# A nanobody against nucleoside 2-deoxyribosyltransferase

The target was a nucleoside 2-deoxyribosyltransferase from Bacteroidota. The site comprised a helix near its N-terminus, the loop and strand that follow, the start of the chain, and a helix near its C-terminus.

Target sequence: MNHQVYISCSFALRKVLEQELQTIKSILLAQQYQPWLFVEHYTFSIKQEREMMQQAMQDIENSVFLLAETTDKGIGIGIEAGYAKALKKPVVYLRKQSAEHSTTLAGLSDYQIVYQDTADLARQLQLVVQALSSALSK

Starting nanobody (VHH): EVQLQESGGGLVQAGGSLRLSCAASGSIGEILVMGWYRQAPGKQREVVAVISDSGNTFYVDSVKGRFTISRDNAKNTVYLQMNSLKPEDTAVYYCNVLIIDDDVTPEWGKGTLVTVSS

Structure prediction before any mutation:
Amino acid sequence: MNHQVYISCSFALRKVLEQELQTIKSILLAQQYQPWLFVEHYTFSIKQEREMMQQAMQDIENSVFLLAETTDKGIGIGIEAGYAKALKKPVVYLRKQSAEHSTTLAGLSDYQIVYQDTADLARQLQLVVQALSSALSK
Amino acid sequence: EVQLQESGGGLVQAGGSLRLSCAASGSIGEILVMGWYRQAPGKQREVVAVISDSGNTFYVDSVKGRFTISRDNAKNTVYLQMNSLKPEDTAVYYCNVLIIDDDVTPEWGKGTLVTVSS
Repeated sequence: MNHQVYISCSFALRKVLEQELQTIKSILLAQQYQPWLFVEHYTFSIKQEREMMQQAMQDIENSVFLLAETTDKGIGIGIEAGYAKALKKPVVYLRKQSAEHSTTLAGLSDYQIVYQDTADLARQLQLVVQALSSALSK
Repeated sequence: EVQLQESGGGLVQAGGSLRLSCAASGSIGEILVMGWYRQAPGKQREVVAVISDSGNTFYVDSVKGRFTISRDNAKNTVYLQMNSLKPEDTAVYYCNVLIIDDDVTPEWGKGTLVTVSS
């Protein structure tokens, strides 16, 4: 019903990126997408690694595109973006300007946002999501 | 610097109605997105409804057809009309605004309690 958007982000930096993530969520909601940040919906123990990844894969399958926030890079973000791309879903690569560039995510993604602050993030994300909405409606 | 003042919460019987208001004041830039979130005891905060500066709206499925979000840009105020209330709607309701100025910071209200009795 609501078109879901999977947000892939480092677990370790969720608190540091709290403002950026809420900005992303607010913009997605304003354009009638349901943001889906995996850790907000589940609690898995360290012994449930298979169940956790199976659930993440299913949530990506249920999403219309994936946002990869890579300010803190991790193998998990790469796996999730690769899975979305294998399913032919658009991938948006996001990072702070100060963060390390990922050649893998840059080469994989359909849209790239390098942002300096949350105002810059908001402006660029609005344009990218509008472009995505147009492309998805064709 | 922005201050958010929520009002309109309270105790109501199931099937009843409430109207929440949240007024933003202070050094206000452009308010891009306004919205309502709620948190029930023991649960995570969830979105209820959002409205953009252009009037686009989002509702979580559990409130569609019962709740209506609107905004008055002249007053920098967002409203949530809540009809056909259910005990499951019992929560603290939080106002959230996304303001674009020199810096963009999502701002949260202090919350207003809604209790729906059966």

All structures and binding effects were computed rather than measured. Numbering is sequential along each chain and follows no antibody scheme. Each variant was built on and compared with the baseline, the best design up to that point, and its substitutions were kept only if predicted binding improved.

In the starting model, the binder's CDR3 spanned both helices: Leu98 and Pro106 lay on the N-terminal one, while Asp103 and Val104 reached the C-terminal one. Binder Val47, Val50 and Phe58 gathered around target Leu29, and framework residues Asp61 and Lys64 hydrogen-bonded to target Asn2.

## CDR3 and the target helices

Carrying Tyr59→Ile/Pro106→Arg, the binder was predicted to interact far more weakly than the starting design. Tyr59 had only grazed target Asn2, whereas Pro106 had rested against target Gln19 and Gln22. No reliable pose emerged, but exchanging a compact, rigid ring for a long cation may have disturbed the fit of CDR3.

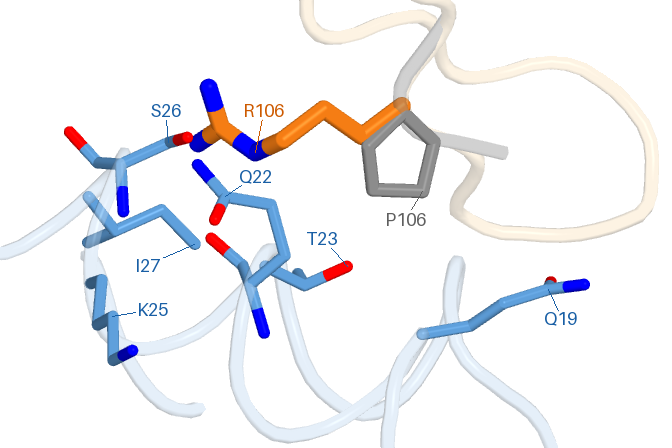
Pro106→Arg on the baseline pose near target Gln19, Gln22 and Thr23, with the old side chain gray, the new one orange and target residues blue. Dashes in these pictures mark polar contacts in a single prediction; a bond that most other predictions lack is treated as absent in the text.

If Leu98→Phe/Asp103→Trp/Val104→Ile were made, the prediction ran, binding would be severely compromised. Leu98 had packed against target Thr23 and Ser26, while Asp103 and the Val104 backbone had hydrogen-bonded to target Thr118. All three side chains grew, perhaps beyond the available room, and the variant could not be placed with confidence.

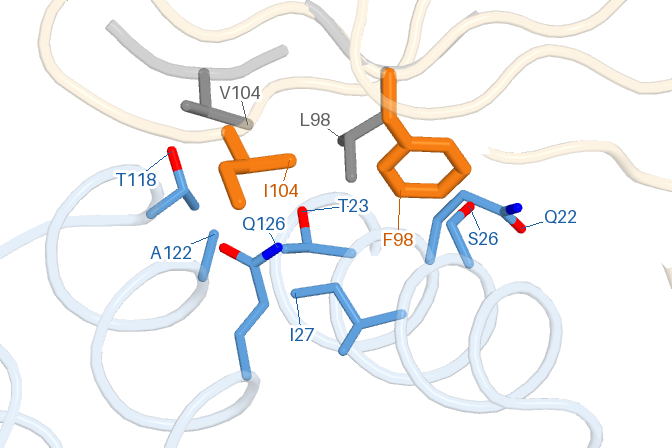
Val104→Ile and Leu98→Phe on the baseline pose, with target Thr23, Ser26 and Thr118.

The predicted consequence of Thr57→Ile/Leu98→Phe was greatly weakened binding, again without a dependable pose. Thr57 had bonded to target Gln32 through its backbone, which isoleucine could also offer. Suspicion therefore fell on the rigid phenyl ring at binder position 98, although it was never tested alone.

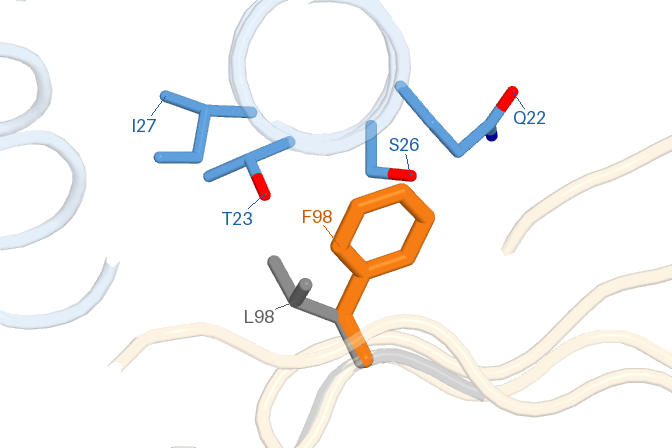
Leu98→Phe on the baseline pose, beside target Thr23, Ser26 and Ile27.

With Thr57→Lys/Asn96→Phe/Asp103→Ala, the modelled interaction was much weaker than the baseline's. Asn96 had lightly touched target Gln22 and Ser26, a polar patch that may suit phenylalanine poorly, and alanine lacked the carboxylate of Asp103, which had bonded to target Thr118. The new contacts remained uncertain.

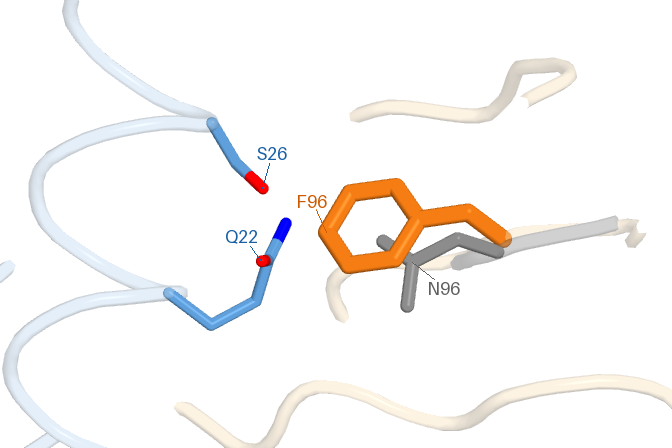
Asn96→Phe on the baseline pose, facing target Gln22 and Ser26.

Were Asn56→Val/Asn96→Phe/Asp103→Phe introduced, binding would be expected to suffer badly. The binder adopted a different pose. Position 56 moved from the vicinity of target Ala30 to target Leu127, Phe96 met target Gln126, and Phe103 found no stable partner in place of target Thr118. The new packing apparently did not make up for the original arrangement.

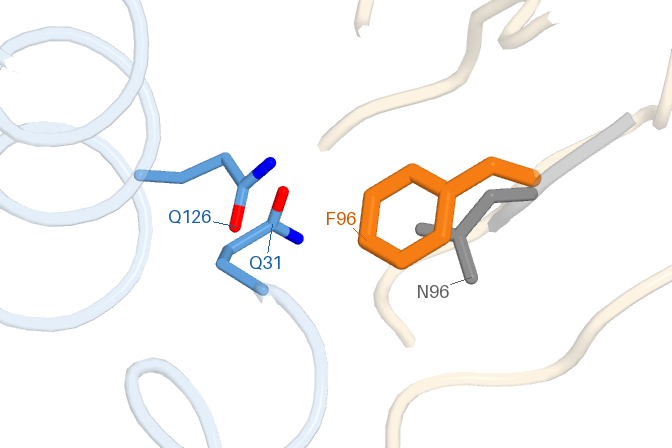
Asn96→Phe near target Gln31 and Gln126, with the baseline binder superposed on the variant's pose.

## CDR2 and CDR3 along the N-terminal helix

Ser52→Leu/Val104→His resulted in a large loss of predicted binding. Ser52 had sat just within reach of target Ala30, and Val104 had fitted against target Thr118 and Ala119. Larger residues could have crowded either helix, but there was no trustworthy pose to show which.

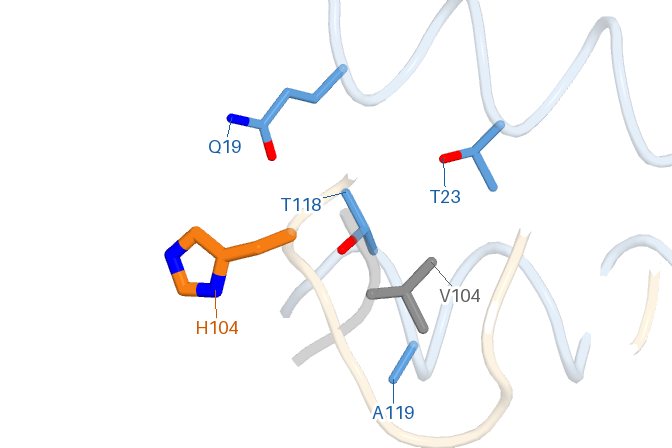
Val104→His on the baseline pose, near target Gln19, Thr118 and Ala119.

Bearing Ser52→Leu/Phe58→Met/Tyr59→Phe, the binder formed a far weaker computed interaction, with no settled orientation. Phe58 had lain against target Asn2, Leu29, Gln32, Tyr33 and Gln34, whereas Ser52 and Tyr59 had been peripheral. Flexible methionine may have been a poor replacement for that broad aromatic face.

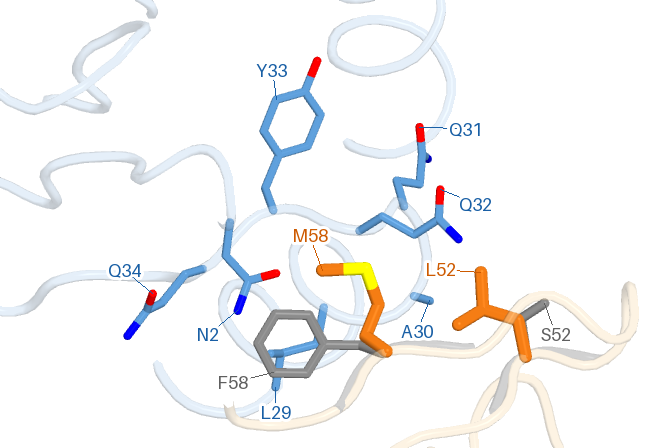
Phe58→Met and Ser52→Leu on the baseline pose, with target Leu29, Ala30 and Tyr33.

If Val50→Arg/Asn96→Tyr/Pro106→Lys were adopted, predicted binding would fall steeply. Val50 had made a nonpolar contact with target Leu29, where a charge would be costly to bury. Tyrosine and lysine also added bulk at positions that had faced target Gln22. The complex was too poorly defined to separate these possibilities.

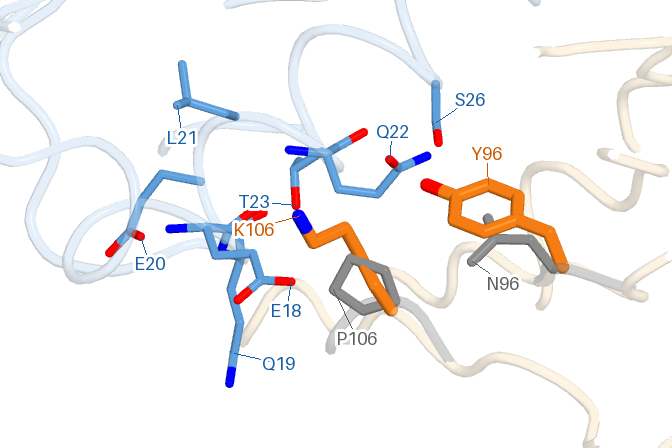
Pro106→Lys and Asn96→Tyr on the baseline pose, along target Gln19, Gln22 and Ser26.

The computed effect of Thr57→His/Ile100→Gln/Pro106→Val was much weaker binding, in a different pose. Ile100 had lacked a steady partner, while Gln100 bonded to target Thr118 and touched Ala119. However, His57 gave up the backbone bond to target Gln32 for a glancing contact with Leu127, and Val106 left target Gln19 and Gln22 for Ala30. The displacement probably outweighed the local gain.

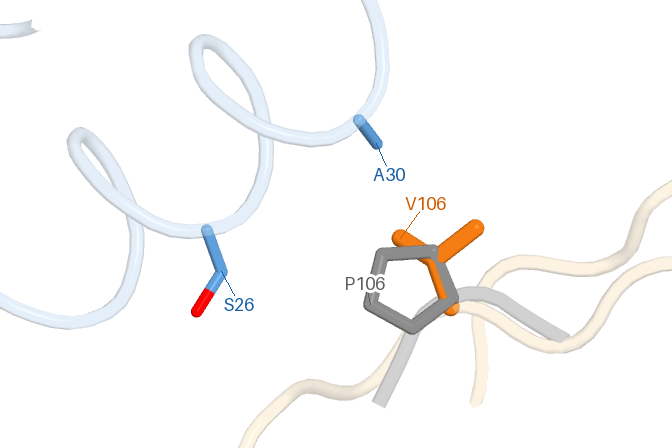
Pro106→Val near target Ser26 and Ala30, with the baseline binder superposed on the variant's pose.

Carrying Ser52→Asn/Tyr59→Ser, the binder was predicted to hold the target far less well, and no clear pose was found. The original residues had merely brushed target Ala30 and Asn2, respectively, so their contacts did not explain so large a loss.

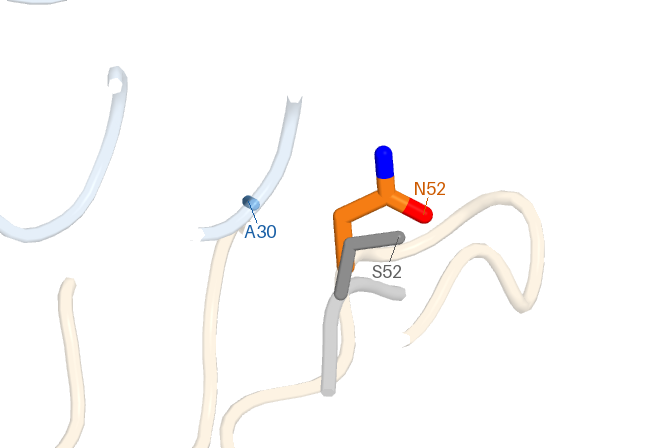
Ser52→Asn beside target Ala30.

Had Phe58→Tyr/Asn96→Asp/Val104→Leu been adopted, modelled binding would have been heavily impaired. These conservative substitutions added a hydroxyl to the ring beside target Leu29, a charge near target Gln22 and Ser26, and length near target Thr118. Any might have upset a close fit, but the variant's placement was too uncertain to tell.

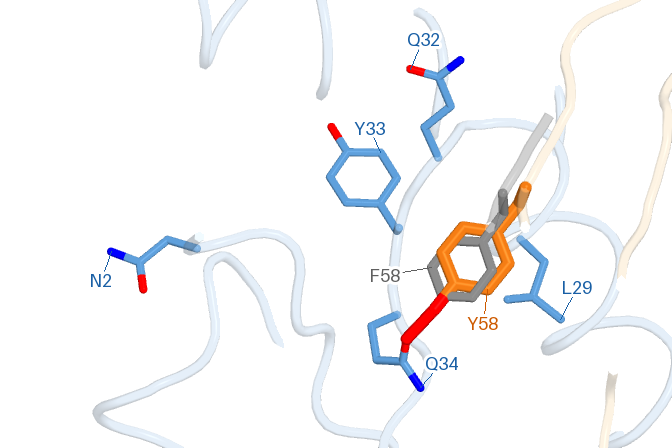
Phe58→Tyr among target Asn2, Leu29, Gln32, Tyr33 and Gln34.

## The stretch of CDR3 between the helices

The expected consequence of Val50→Lys/Val104→Phe was sharply weakened binding. No credible pose was obtained. Like arginine before it, lysine brought a charge to the position facing target Leu29, while phenylalanine may have been too large for the place Val104 had occupied against target Thr118 and Ala119.

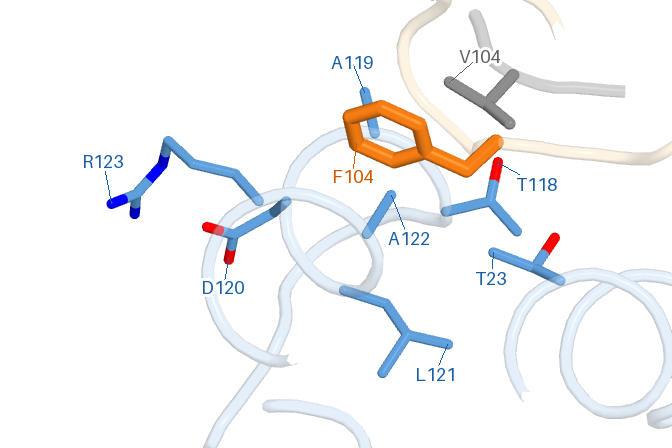
Val104→Phe on the baseline pose, near target Thr23, Thr118 and Ala119.

With Leu98→Ile/Val104→Ala, the predicted interaction was weaker than that of the baseline, which was still the starting design. Ile98 retained the packing on target Thr23 and Ser26, but Ala104 scarcely reached target Thr118 and lost its backbone bond. The pose shifted: binder Leu32, Tyr37 and Ile100 gained contacts with target Ile27, Ser26 and Ala122, respectively, while Val33 left target Ser26 and Phe58 left target Asn2 and Gln32. Alanine may have been too small to hold the loop in place.

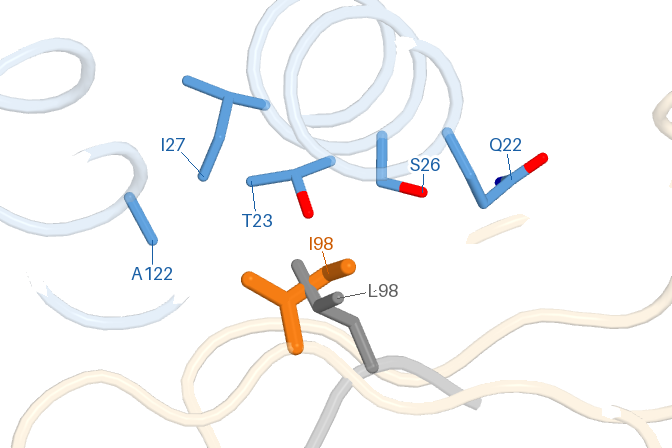
Leu98→Ile with target Thr23, Ser26, Ile27 and Ala122.

If Thr57→Ile/Thr105→Ser/Pro106→His were made, binding would be expected to improve, and this variant became the baseline. Where Pro106 had packed against target Gln19 and Gln22, His106 lay against target Gln22 and Thr23 and hydrogen-bonded to the latter's side chain and backbone. Ile57 kept the backbone bond to target Gln32. Ser105 lost a faint contact with target Gln19, which now bonded to the backbone of binder Val104.

In exchange, binder Val33 came away from target Ser26 and Ala30, and binder Tyr37 lost its bond to target Gln22. Histidine's ability to both pack and hydrogen-bond was a plausible source of the net gain, though no variant isolated it.

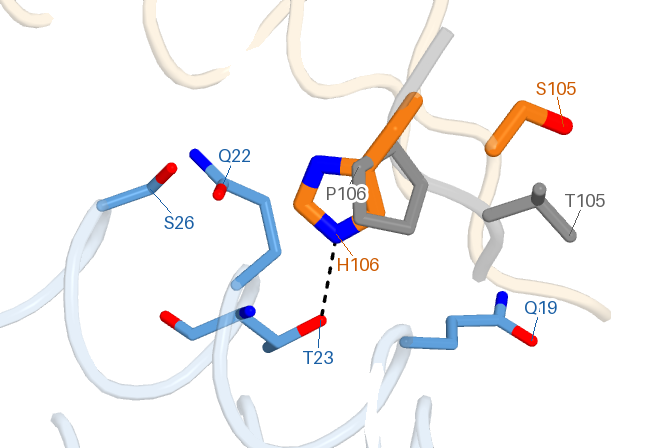
Pro106→His and Thr105→Ser with target Gln19, Gln22, Thr23 and Ser26.

## The rim around target Ala30 and the CDR3 face

Asn56→Thr/His106→Asp led to far weaker predicted binding and an indeterminate pose. In the new baseline, Asn56 had bonded to the backbone of target Ala30, and His106 had engaged target Thr23. The shorter replacements may have fallen short of these partners, and aspartate also put a negative charge where a ring had packed.

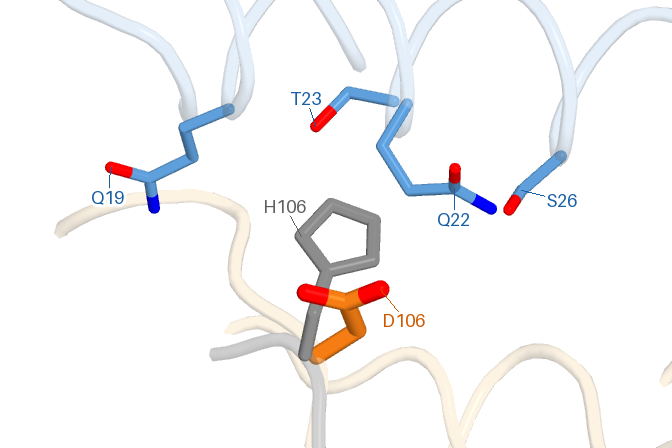
His106→Asp on the baseline pose, facing target Gln22 and Thr23.

Bearing Ser52→Asn/Leu98→Gly/Val104→Leu, the binder formed a much weaker modelled interaction. Asn52 packed more fully against target Ala30 than serine had, Leu104 extended to target Thr23, and binder Tyr37 and Gln44 regained contacts with target Gln22 and Glu40. However, position 104 lost its backbone bond to target Gln19, Gly98 surrendered light contacts with target Ser26 and Ile27, and binder Asp103 approached target Asp117. Charge repulsion and a more flexible loop may have outweighed the added packing.

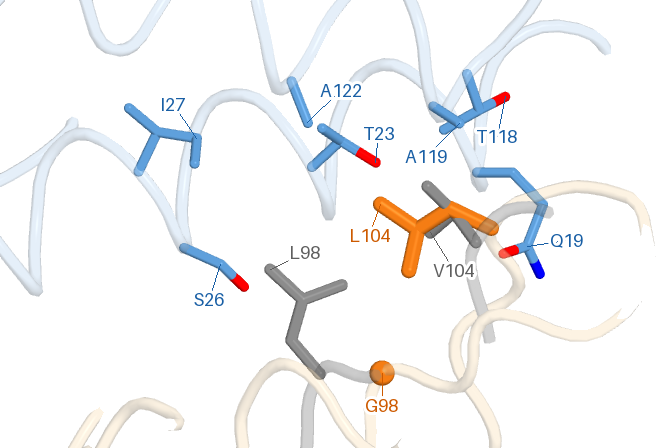
Val104→Leu and Leu98→Gly with target Gln19, Thr23, Ser26 and Thr118.

Were Asn56→Lys/Ile100→Val introduced, predicted binding would be strengthened, so both substitutions joined the baseline. Lys56 exchanged the bond to the target Ala30 backbone for one to target Gln31 and lay along Gln32, as suits a long chain with a polar tip. Val100 settled against target Ala119 and Ala122, whereas isoleucine had only skimmed the latter, suggesting that the smaller residue sat better on this alanine surface. Binder Val33 also returned to target Ala30. Either substitution, or both, could have supplied the gain.

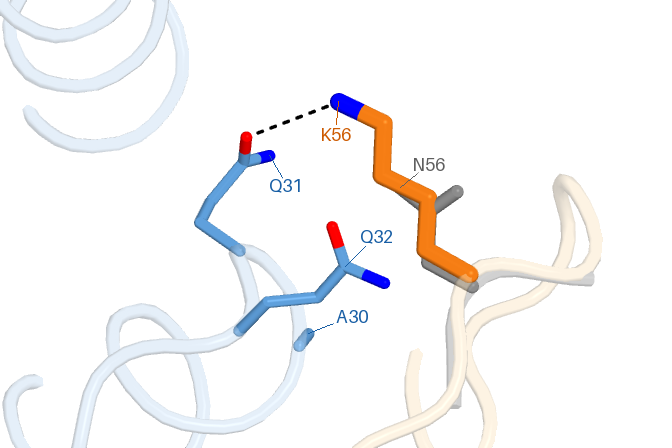
Asn56→Lys beside target Ala30, Gln31 and Gln32.

The computed consequence of Phe58→Ile/Leu98→Arg/Asp103→Asn was greatly weakened binding, and the baseline stood. Isoleucine removed the ring that had spanned target Asn2, Leu29 and Gln32 to Gln34, and arginine introduced bulk and charge near target Thr23, Ser26 and Ile27. Asp103 had by then made only marginal contact with target Ala119, so the first two seemed likelier causes, although no reliable pose confirmed this.

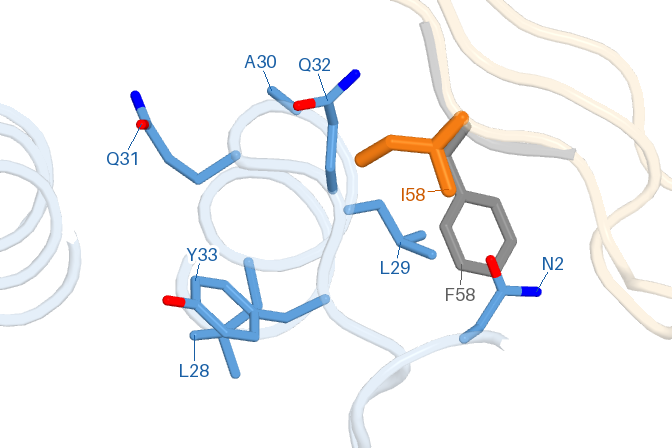
Phe58→Ile on the baseline pose, among target Asn2, Leu29, Gln32 and Tyr33.

## The interface as a whole

The best design carried Asn56→Lys/Thr57→Ile/Ile100→Val/Thr105→Ser/Pro106→His. Its interface was confidently modelled, and it was predicted to bind far better than the starting nanobody.

Final sequence: EVQLQESGGGLVQAGGSLRLSCAASGSIGEILVMGWYRQAPGKQREVVAVISDSGKIFYVDSVKGRFTISRDNAKNTVYLQMNSLKPEDTAVYYCNVLIVDDDVSHEWGKGTLVTVSS

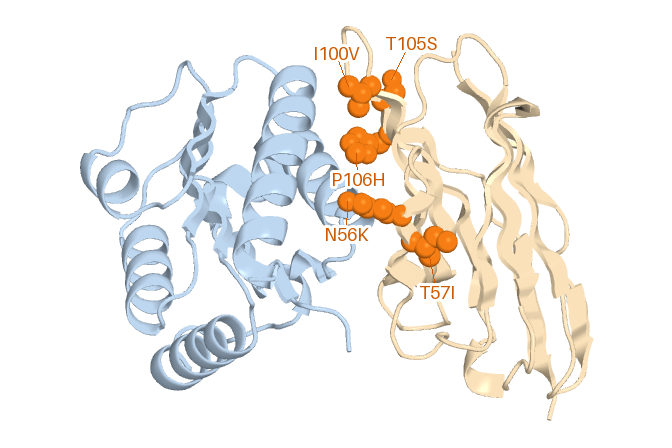
The final complex, with the target pale blue, the binder pale orange and side chains that differ from the start as orange spheres.

Around target Leu29, the predictions favored a nonpolar cluster of binder Val47, Val50 and Phe58. Hydrogen bonds bordered it, running from the long side chain of Lys56 to target Gln31, from the backbone of position 57 to target Gln32, and from Asp61, Lys64 and the Tyr59 backbone to target Asn2. In CDR3, they favored compact valines at positions 100 and 104 against target Thr118, Ala119 and Ala122, leucine at 98, and a hydrogen-bonding histidine ring at 106 against target Gln22 and Thr23.

They disfavored variants that put a positive charge at binder position 50, replaced Phe58, placed aromatics at 96, 98 or 103, changed the size of Val104, or put arginine, lysine, aspartate or valine at 106. Variants altering the lightly engaged Ser52 or Tyr59 also fared poorly. Since substitutions always came in groups, each preference remained an inference, but together they pointed to a preserved hydrophobic center, modest side chains against the helices, and hydrogen bonds along the rim.